Changing an antibody Fv against the putative HNH nuclease YajD

Our target is the putative HNH nuclease YajD: MGFDYTSKRWERKRAAILRRDDYRCVWCRRYGRNRPAVVVHHIKHVDEYPELAYEDSNLVSLCQGCHNKAHPEKARAATYGRRY

Our starting antibody Fv, numbered sequentially along each chain, is: VH: QVQLVESGGGVVRPGRSLRLSCAASGFTFSDYDMNWVRQAPGKGLEWVAYINYDDDFTYYRDSVKGRFTISRDDSKNTLYLQMNSLRTEDTAVYYCARGGNYEDFGGIFTFALDVWGLGTTVTVSS VL: DIVMTQSPLSLSVTPGEPASISCRSSQSLLLYGGENYLDWYLQKPGHSPQLLIYLASNRASGVPDRFSGSGSGTEYTLKISRVEAEDVGVYYCMQDLQLPLTFGQGTKLEIK

In silico complex, binder last:
């Protein structure tokens, strides 16, 4: 059973992290860019570290592009799935 | 065998141009962010430019903005640095360096430079 | 730009003895998730640099376990538990937090 991204607890945590991050992609600031966040990402993957699922230090607001970099196999599958 | 090999260095007068190439082999070039780093004679390392693997984002140190252009051709597994309006302070060995693939670093985004080329020497003198 | 300051800039070590190199950043390199975005490189004489340590404390592939990194925030240390002749070269720290990437000045390690 995977992590429940639809739970009320998650929705509240996601909202809090977005507010913490000023609704901007945290990793884009490392590039010197300013892009809106669209996802709250688990830095250590929740499948391997379920105990960190709600830890603020394990959560970061990202744009879609940076989220794709954090999940390259998902990004590659989306890119190549139409080219197979 | 992961390898990066630079070429295109030489001796030129100030104001001239050079184009450096970096040939990649032994890995999927299109999956990696790439960088140029230089080292002036007897000096330390100085990062120059960055290009990501998945879009058109580039970034330059201030002293080369507007003069240098980093680019890549994934079909040829080659990274480029076009250097225009060269100055004597651009004299250095230029390295290409691989970085920025999340799978190699446990899913954590880093700019760490895990593979370096052999370097190519650029000398700008009057 | 984040300024990286290494000390010492040069050290001479008897083979088999430990060595320690410090790196200080002008701002914290600690980001959300507890990672410290500081990397270490070695440039052996006549060679290209090579990655030794990434994210403050992780050894790169093939790097001997006598190399270790530690630190957090603005202060970082590279330690070599027993220096060998092959460890001669210039050691650089690099902040990995944000562009532009910036290196320390380098620490030249020599054998006594």
């Amino acid at each position: 059973m995977g992590f429940d991204y639809t739970s009320k607890r998650w929705e509240r945590k996601r909202a809090a992290i977005l507010r913490r991050d000023d609704y901007r992609c945290v990793w884009c600031r490392r590039y010197g860019r300013n892009r809106p966040a669209v996802v709250v990402h688990h830095i250590k993957h929740v499948d391997e570290y379920p105990e960190l699922a709600y830890e603020d230090s394990n959560l970061v607001s990202l744009c879609q592009g940076c989220h794709n970099k954090a999940h390259p196999e998902k990004a590659r599958a989306a890119t190549y799935g139409r080219r197979y | 065998q992961v390898q990066l090999v630079e070429s295109g260095g030489g001796v030129v007068r100030p104001g001239r141009s050079l184009r450096l190439s970096c040939a990649a082999s032994g890995f999927t070039f299109s999956d990696y962010d790439m960088n140029w780093v230089r080292q002036a004679p007897g000096k330390g390392l100085e990062w120059v430019a960055y290009i990501n693997y998945d879009d058109d984002f580039t970034y330059y140190r201030d002293s080369v903005k507007g003069r240098f252009t980093i680019s890549r051709d994934d079909s040829k597994n080659t990274l480029y640095l076009q250097m225009n309006s060269l100055r004597t302070e651009d004299t250095a060995v230029y390295y290409c360096a691989r970085g920025g693939n999340y799978e190699d670093f446990g899913g954590i985004f880093t700019f760490a430079l895990d593979v370096w080329g052999l370097g190519t020497t650029v000398t700008v003198s009057s | 730009d984040i300024v990286m300051t290494q000390s010492p800039l040069s050290l001479s070590v008897t083979p088999g003895e430990p060595a320690s190199i410090s790196c200080r950043s002008s701002q914290s390199l600690l980001l959300y998730g507890g990672e410290n975005y500081l990397d270490w490189y070695l440039q052996k004489p006549g060679h290209s640099p090579q990655l030794l340590i990434y994210l403050a404390s992780n050894r790169a592939s093939g790097v001997p376990d006598r190399f270790s990194g530690s630190g957090s925030g603005t202060e970082y240390t590279l330690k070599i538990s027993r220096v060998e002749a092959e460890d001669v070269g210039v050691y650089y720290c690099m902040q990995d937090l944000q562009l532009p990437l910036t290196f320390g000045q380098g620490t030249k390690l020599e054998i006594k």

Every structure and binding outcome here is a computed prediction, and none comes from an experiment.

1. We begin with heavy-chain F109T, in CDR-H3. The phenylalanine lies against target W27, R30 and Y31, and its backbone hydrogen-bonds to R30. In predicted binding, this candidate underperforms the starting design, which remains our baseline. Threonine keeps the backbone bond but none of the packing, so the large ring probably matters for covering this helical patch.

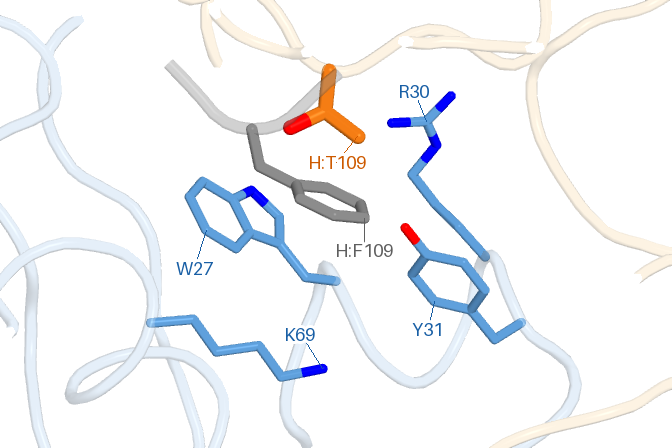
Heavy-chain F109T beside target W27, R30, Y31 and K69, with the old side chain gray, the new one orange and target residues blue. Each close-up shows one of several predicted models, with close polar atoms joined by dashes; the text counts only contacts that most of the models share.

2. Heavy-chain N52T/Y53K changes two neighbors in CDR-H2, where N52 grazes target K69 and Y53 rests against it. Applied to this binder, the pair is predicted to benefit binding, and it becomes the baseline. T52 now packs against target Y31, K53 has no steady partner, and heavy-chain D33 gains a hydrogen bond to that same tyrosine. A better fit around target Y31 is the likely gain, though this candidate cannot separate the two changes.

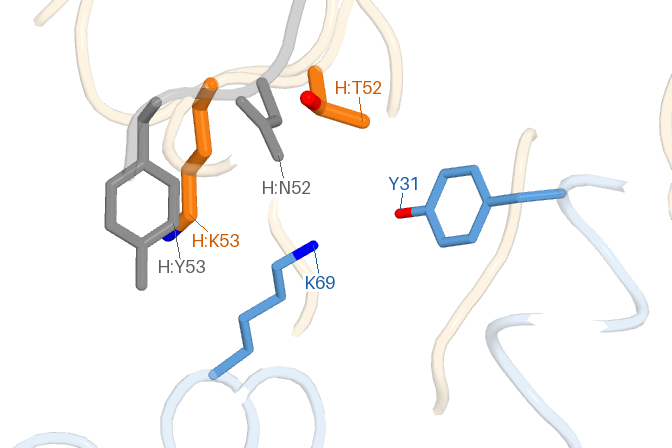
Heavy-chain N52T/Y53K with target Y31 and K69.

3. Light-chain Q98F, in CDR-L3, replaces a glutamine that lies against target R30. With this change adopted, the target is expected to be held more tightly, so we carry it forward. The phenylalanine spans target R29 and R30, while light-chain Y32 gains contact with target D21 and a hydrogen bond to R29. Aromatic rings suit arginine's long chain and flat, charged tip, which may explain the improvement.

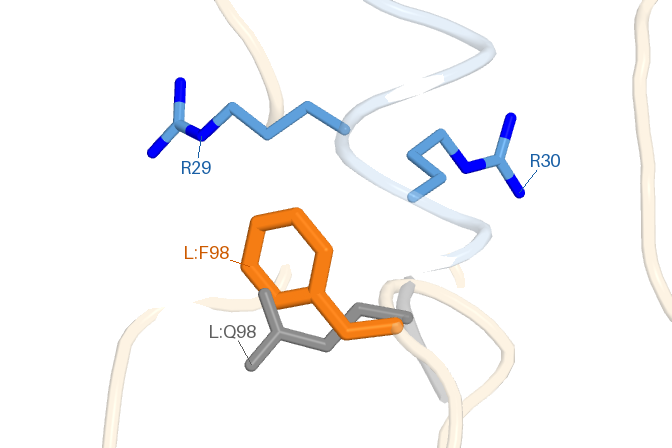
Light-chain Q98F with target R29 and R30.

4. Light-chain F98M exchanges that ring, lying across target R29 and R30, for methionine. The binder is now predicted to bind less readily, and F98 stays. Methionine reaches only R30, suggesting that a flexible hydrophobic chain is a poor substitute for a broad ring here.

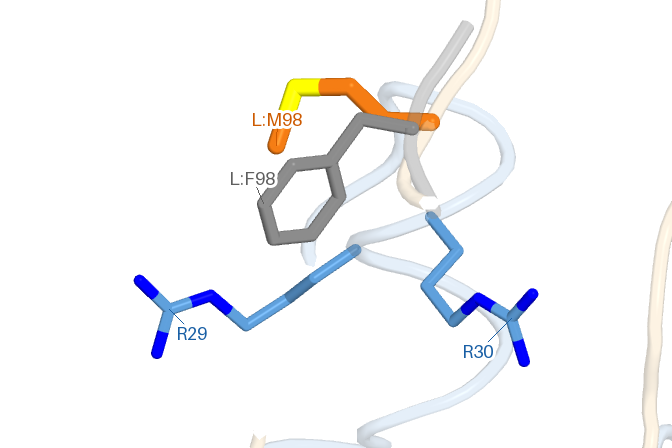
Light-chain F98M with target R29 and R30.

5. Heavy-chain F111E puts an acid in CDR-H3, where phenylalanine contacts target R30 and Y31. In the modelled complex this change reduces affinity, and we leave it behind. Glutamate touches Y31 but loses R30, forming no salt bridge with it. New contacts appear elsewhere, including a salt bridge from heavy-chain D56 to target R33, while heavy-chain D33 and T52 let go of target Y31. The gains apparently cannot repay the disruption around R30 and Y31.

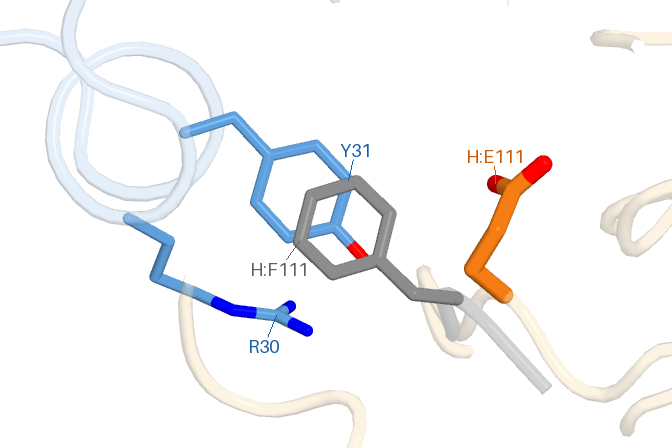
Heavy-chain F111E with target R30 and Y31.

6. Heavy-chain Y102D, also in CDR-H3, replaces a tyrosine that rests on target W27 in the current baseline. This candidate's predicted binding falls far below the baseline's, so it is dropped. Aspartate only brushes target A70, and heavy-chain F109 loses its packing against target R30. A short, charged side chain is probably ill suited to covering a tryptophan.

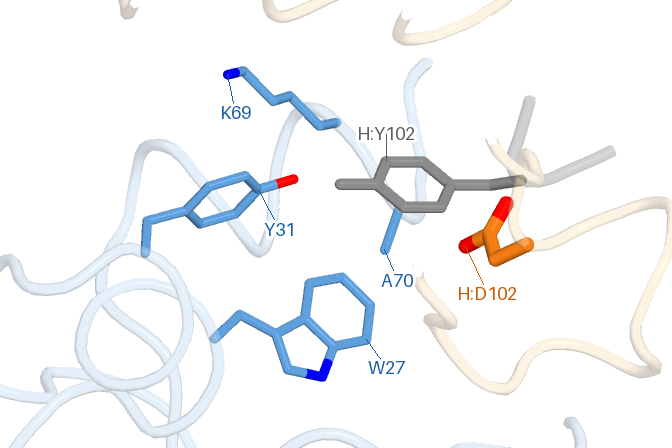
Heavy-chain Y102D with target W27, Y31, K69 and A70.

7. Heavy-chain T52W puts tryptophan in place of the threonine beside target Y31. The change is predicted to be detrimental to binding, and we keep T52. Tryptophan touches both target Y31 and K69, but two hydrogen bonds disappear: heavy-chain D33 to target Y31, and light-chain Y32 to target R29. Its bulk may push these partners out of alignment.

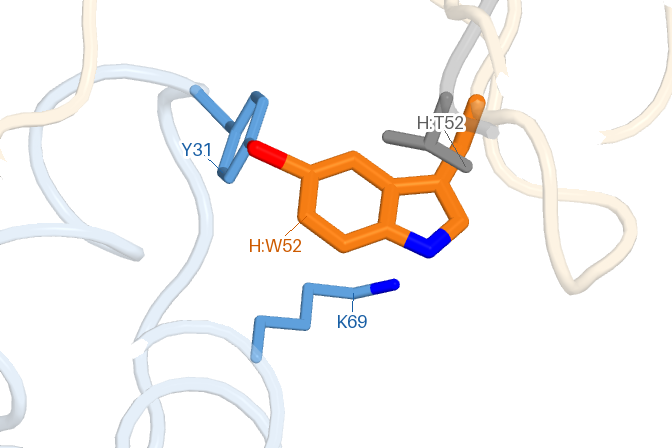
Heavy-chain T52W with target Y31 and K69.

8. This candidate combines heavy-chain Y102F with light-chain L31Y, in CDR-L1. The old residues contact target W27 and V26, respectively. Should we adopt the pair, the predicted hold on the target would weaken, so the baseline stands. Both keep those partners, with the phenylalanine adding target K69 and the new tyrosine adding target R30. Light-chain Y32 loses its hydrogen bond to target R29, a possible cost that we cannot assign to either change alone.

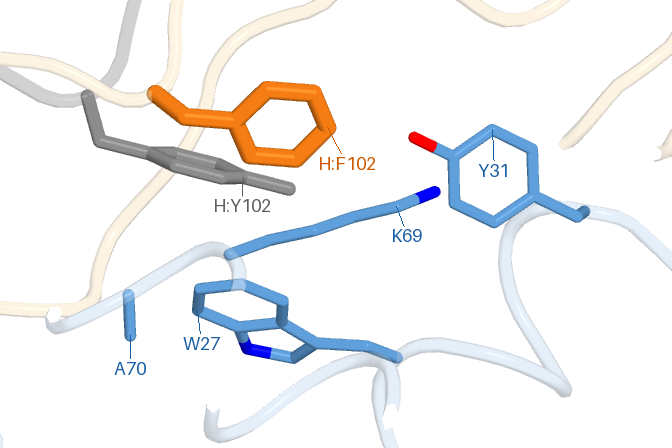
Heavy-chain Y102F with target W27, Y31, K69 and A70.

9. Heavy-chain Y102I swaps the tyrosine on target W27 for a branched aliphatic residue. Carrying it, the binder is predicted to bind more readily, and this becomes the baseline. Isoleucine packs against target W27 and K69, although heavy-chain E103 now sits near the like-charged target E73. A compact hydrophobic group may fit well between the tryptophan and the lysine's carbon chain. Phenylalanine reaches the same partners in candidate 8, so those contacts alone do not guarantee a gain.

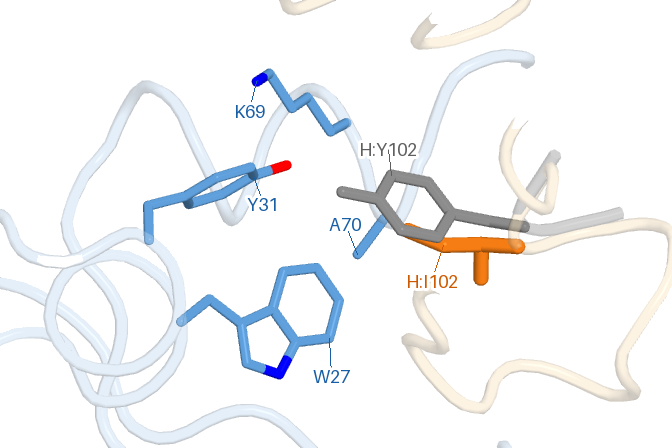
Heavy-chain Y102I with target W27, Y31, K69 and A70.

10. Light-chain Y32L, in CDR-L1, replaces a tyrosine that leans on target R20 and hydrogen-bonds to R29. For the computed complex the change is affinity-neutral, and the baseline keeps Y32. Leucine retains R20 and trades the hydrogen bond for contact with target V26, plausibly an even exchange.

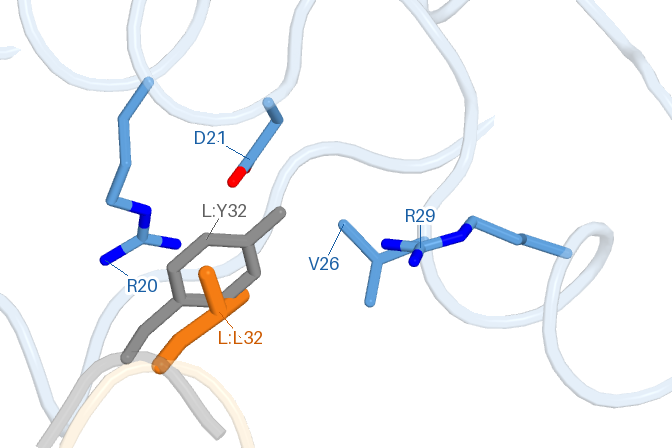
Light-chain Y32L with target R20, D21, V26 and R29.

11. Heavy-chain D31G/T110H alters CDR-H1 and CDR-H3, where D31 just grazes target R76 and T110 just grazes target R30. The candidate underperforms the baseline in predicted binding and is set aside. Glycine makes no steady contact, and histidine still only skims R30. Heavy-chain E103 is no longer close to target E73, but heavy-chain G106 loses a backbone hydrogen bond to target K44. The changed residues' own contacts explain little, and a shift in CDR-H3 may be responsible.

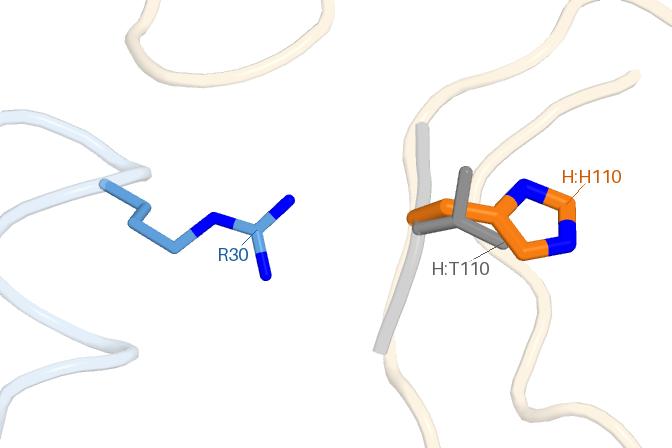
Heavy-chain T110H with target R30.

12. Light-chain F98Y adds a hydroxyl to the ring covering target R29 and R30. In this binder it is predicted to be neutral for binding, so F98 remains. Tyrosine covers both arginines, and the close approach of heavy-chain E103 to target E73 disappears. The ring seems to be what counts, with the hydroxyl simply tolerated.

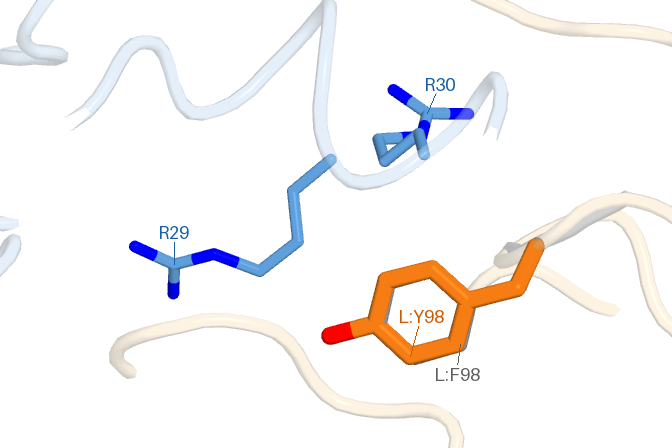
Light-chain F98Y with target R29 and R30.

13. Heavy-chain T52Q/I102G changes the threonine against target Y31 and the isoleucine against target W27 and K69. Were we to adopt it, we would expect a far weaker hold on the target, so we keep the baseline. Glutamine packs against and hydrogen-bonds to target Y31, but heavy-chain D33 loses its own bond there, and glycine scarcely reaches K69. New light-chain contacts with target V26 and S57 do not compensate. Uncovering target W27 is a likely cost, as in candidate 6, though either change could contribute.

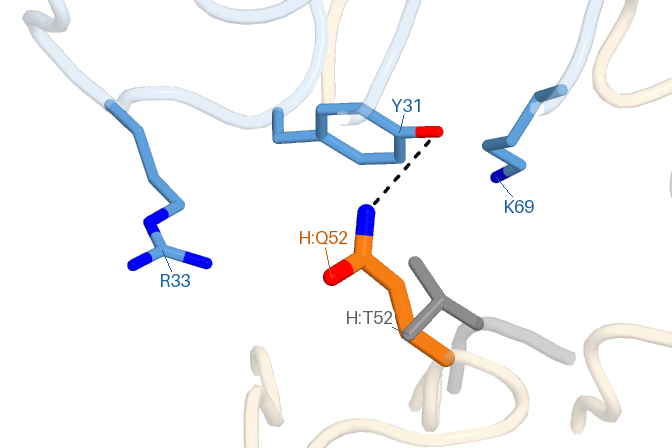
Heavy-chain T52Q with target Y31, R33 and K69.

14. Light-chain Y37D places aspartate in CDR-L1, where tyrosine lies against target R30. The binder is now predicted to bind far less readily, and the change is discarded. The modelled complex is too uncertain for us to describe new contacts. Perhaps the ring gives the arginine support that a short acid cannot, despite its complementary charge.

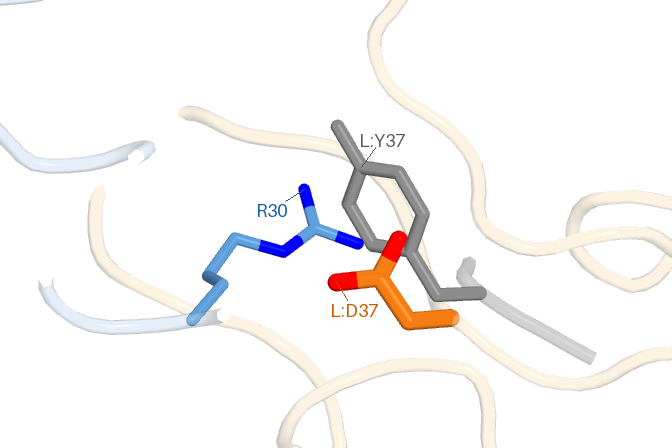
Light-chain Y37D with target R30.

15. Heavy-chain Y50W/F109W enlarges two rings: Y50, in CDR-H2, touches target Y31, while F109 covers target W27, R30 and Y31. In the complex, the pair is computed to reduce affinity, and neither is kept. Both tryptophans preserve the old contacts, including the backbone bond to R30. Heavy-chain Y59 gains contact with target Y31, but heavy-chain D33, T52 and F111 lose theirs. This suggests crowding around that tyrosine, from either ring or both.

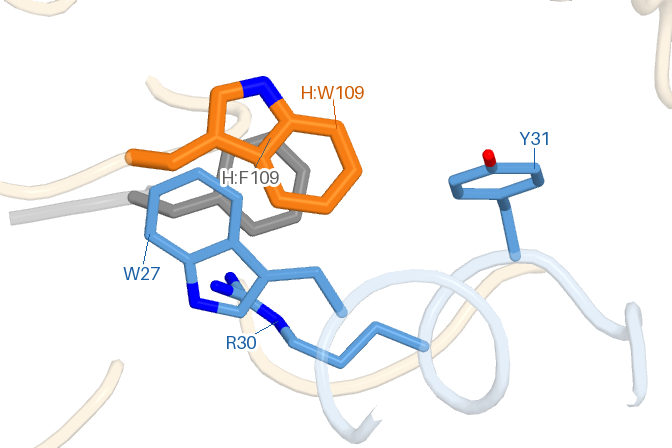
Heavy-chain F109W with target W27, R30 and Y31.

16. Light-chain G33S/Y37E changes a CDR-L1 glycine that brushes target S57 and the tyrosine against target R30. Predicted binding trails the baseline by a wide margin, so the pair is dropped. Serine only skims target I43 and S57, while glutamate packs against R30 and forms a salt bridge with it. Heavy-chain E103 also comes off target P72. Alongside candidate 14, this suggests that charge cannot replace the ring, although losing glycine's flexibility may hurt too.

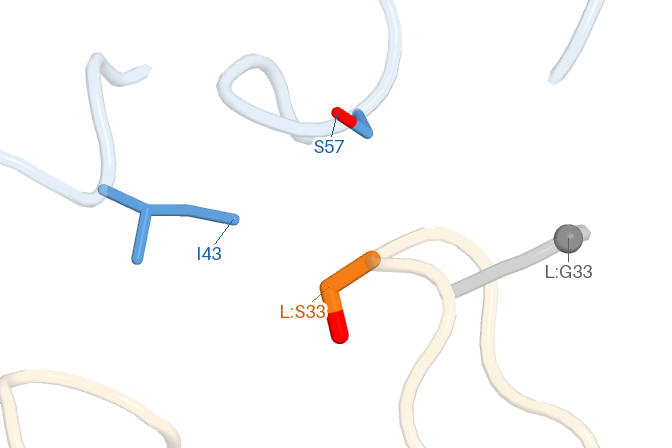
Light-chain G33S with target I43 and S57, the old binder superimposed on the new pose.

17. Heavy-chain T52N returns the threonine beside target Y31 to the original asparagine. Applied here, the change is predicted to harm binding, and T52 stays. Asparagine makes only glancing contact with target K69, and heavy-chain D33 loses its hydrogen bond to target Y31. Because heavy-chain K53 is still present, this isolates a benefit from threonine, probably through its own packing and the neighboring bond.

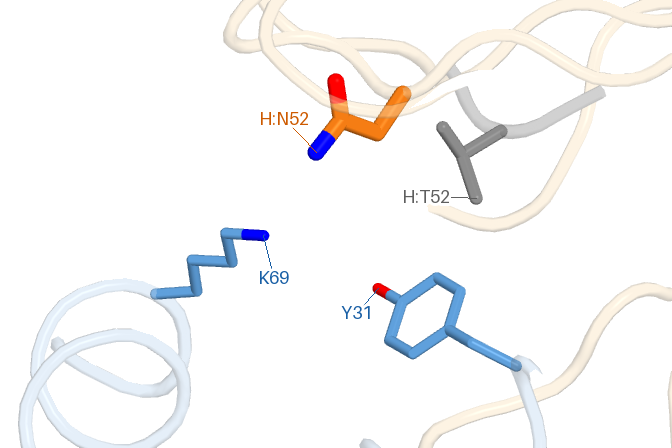
Heavy-chain T52N with target Y31 and K69.

18. Heavy-chain D56Y replaces a CDR-H2 aspartate in faint contact with target R33 and K69. Should it be adopted, the target is expected to be held about as tightly, so the baseline is unchanged. Tyrosine finds no steady partner, while heavy-chain D55 gains a salt bridge to target R33. Heavy-chain E103 loses both its packing against target P72 and its proximity to E73. These peripheral effects may roughly cancel.

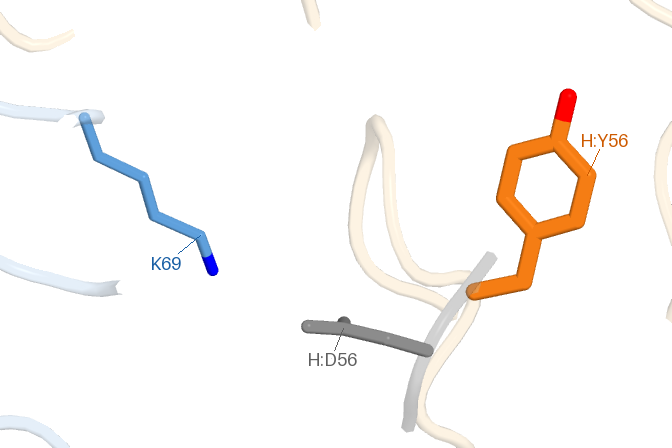
Heavy-chain D56Y with target K69.

The best design overall is candidate 9, carrying heavy-chain N52T/Y53K/Y102I and light-chain Q98F. Its predicted binding is far better than the starting design's, and its interface is modelled with moderate confidence.

Its sequence is: VH: QVQLVESGGGVVRPGRSLRLSCAASGFTFSDYDMNWVRQAPGKGLEWVAYITKDDDFTYYRDSVKGRFTISRDDSKNTLYLQMNSLRTEDTAVYYCARGGNIEDFGGIFTFALDVWGLGTTVTVSS VL: DIVMTQSPLSLSVTPGEPASISCRSSQSLLLYGGENYLDWYLQKPGHSPQLLIYLASNRASGVPDRFSGSGSGTEYTLKISRVEAEDVGVYYCMQDLFLPLTFGQGTKLEIK

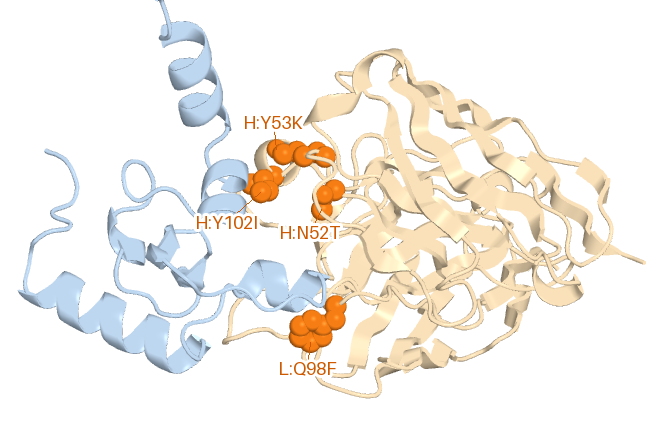
The whole final complex, with the target pale blue, the binder pale orange and side chains that differ from the start as orange spheres.

So what does YajD want from a binder? The predictions favor close packing around its helical residues W27, R29, R30 and Y31. On the heavy chain, that means phenylalanines at 109 and 111, and a compact hydrophobic residue, isoleucine, at 102 against target W27 and K69. It also means a small threonine at 52, joining heavy-chain Y50 and F57 around target Y31 while heavy-chain D33 supplies a hydrogen bond. Heavy-chain K53 touches target K69 in the final model, but its own contribution is untested.

On the light chain, the predictions favor rings against the target's arginines: tyrosine at 37, and phenylalanine or tyrosine at 98. Light-chain D96, L97 and L99, never varied here, hold target R30 through backbone hydrogen bonds, with a salt bridge from D96. Light-chain 32 and heavy-chain 56 each tolerate the one substitution tried.

The predictions argue against trading the central rings for acids, even beside an arginine, against stripping hydrophobic surface from heavy-chain 102 or 109, and against crowding target Y31 with tryptophan. They favor side chains that fit this patch while leaving their neighbors' contacts with it intact.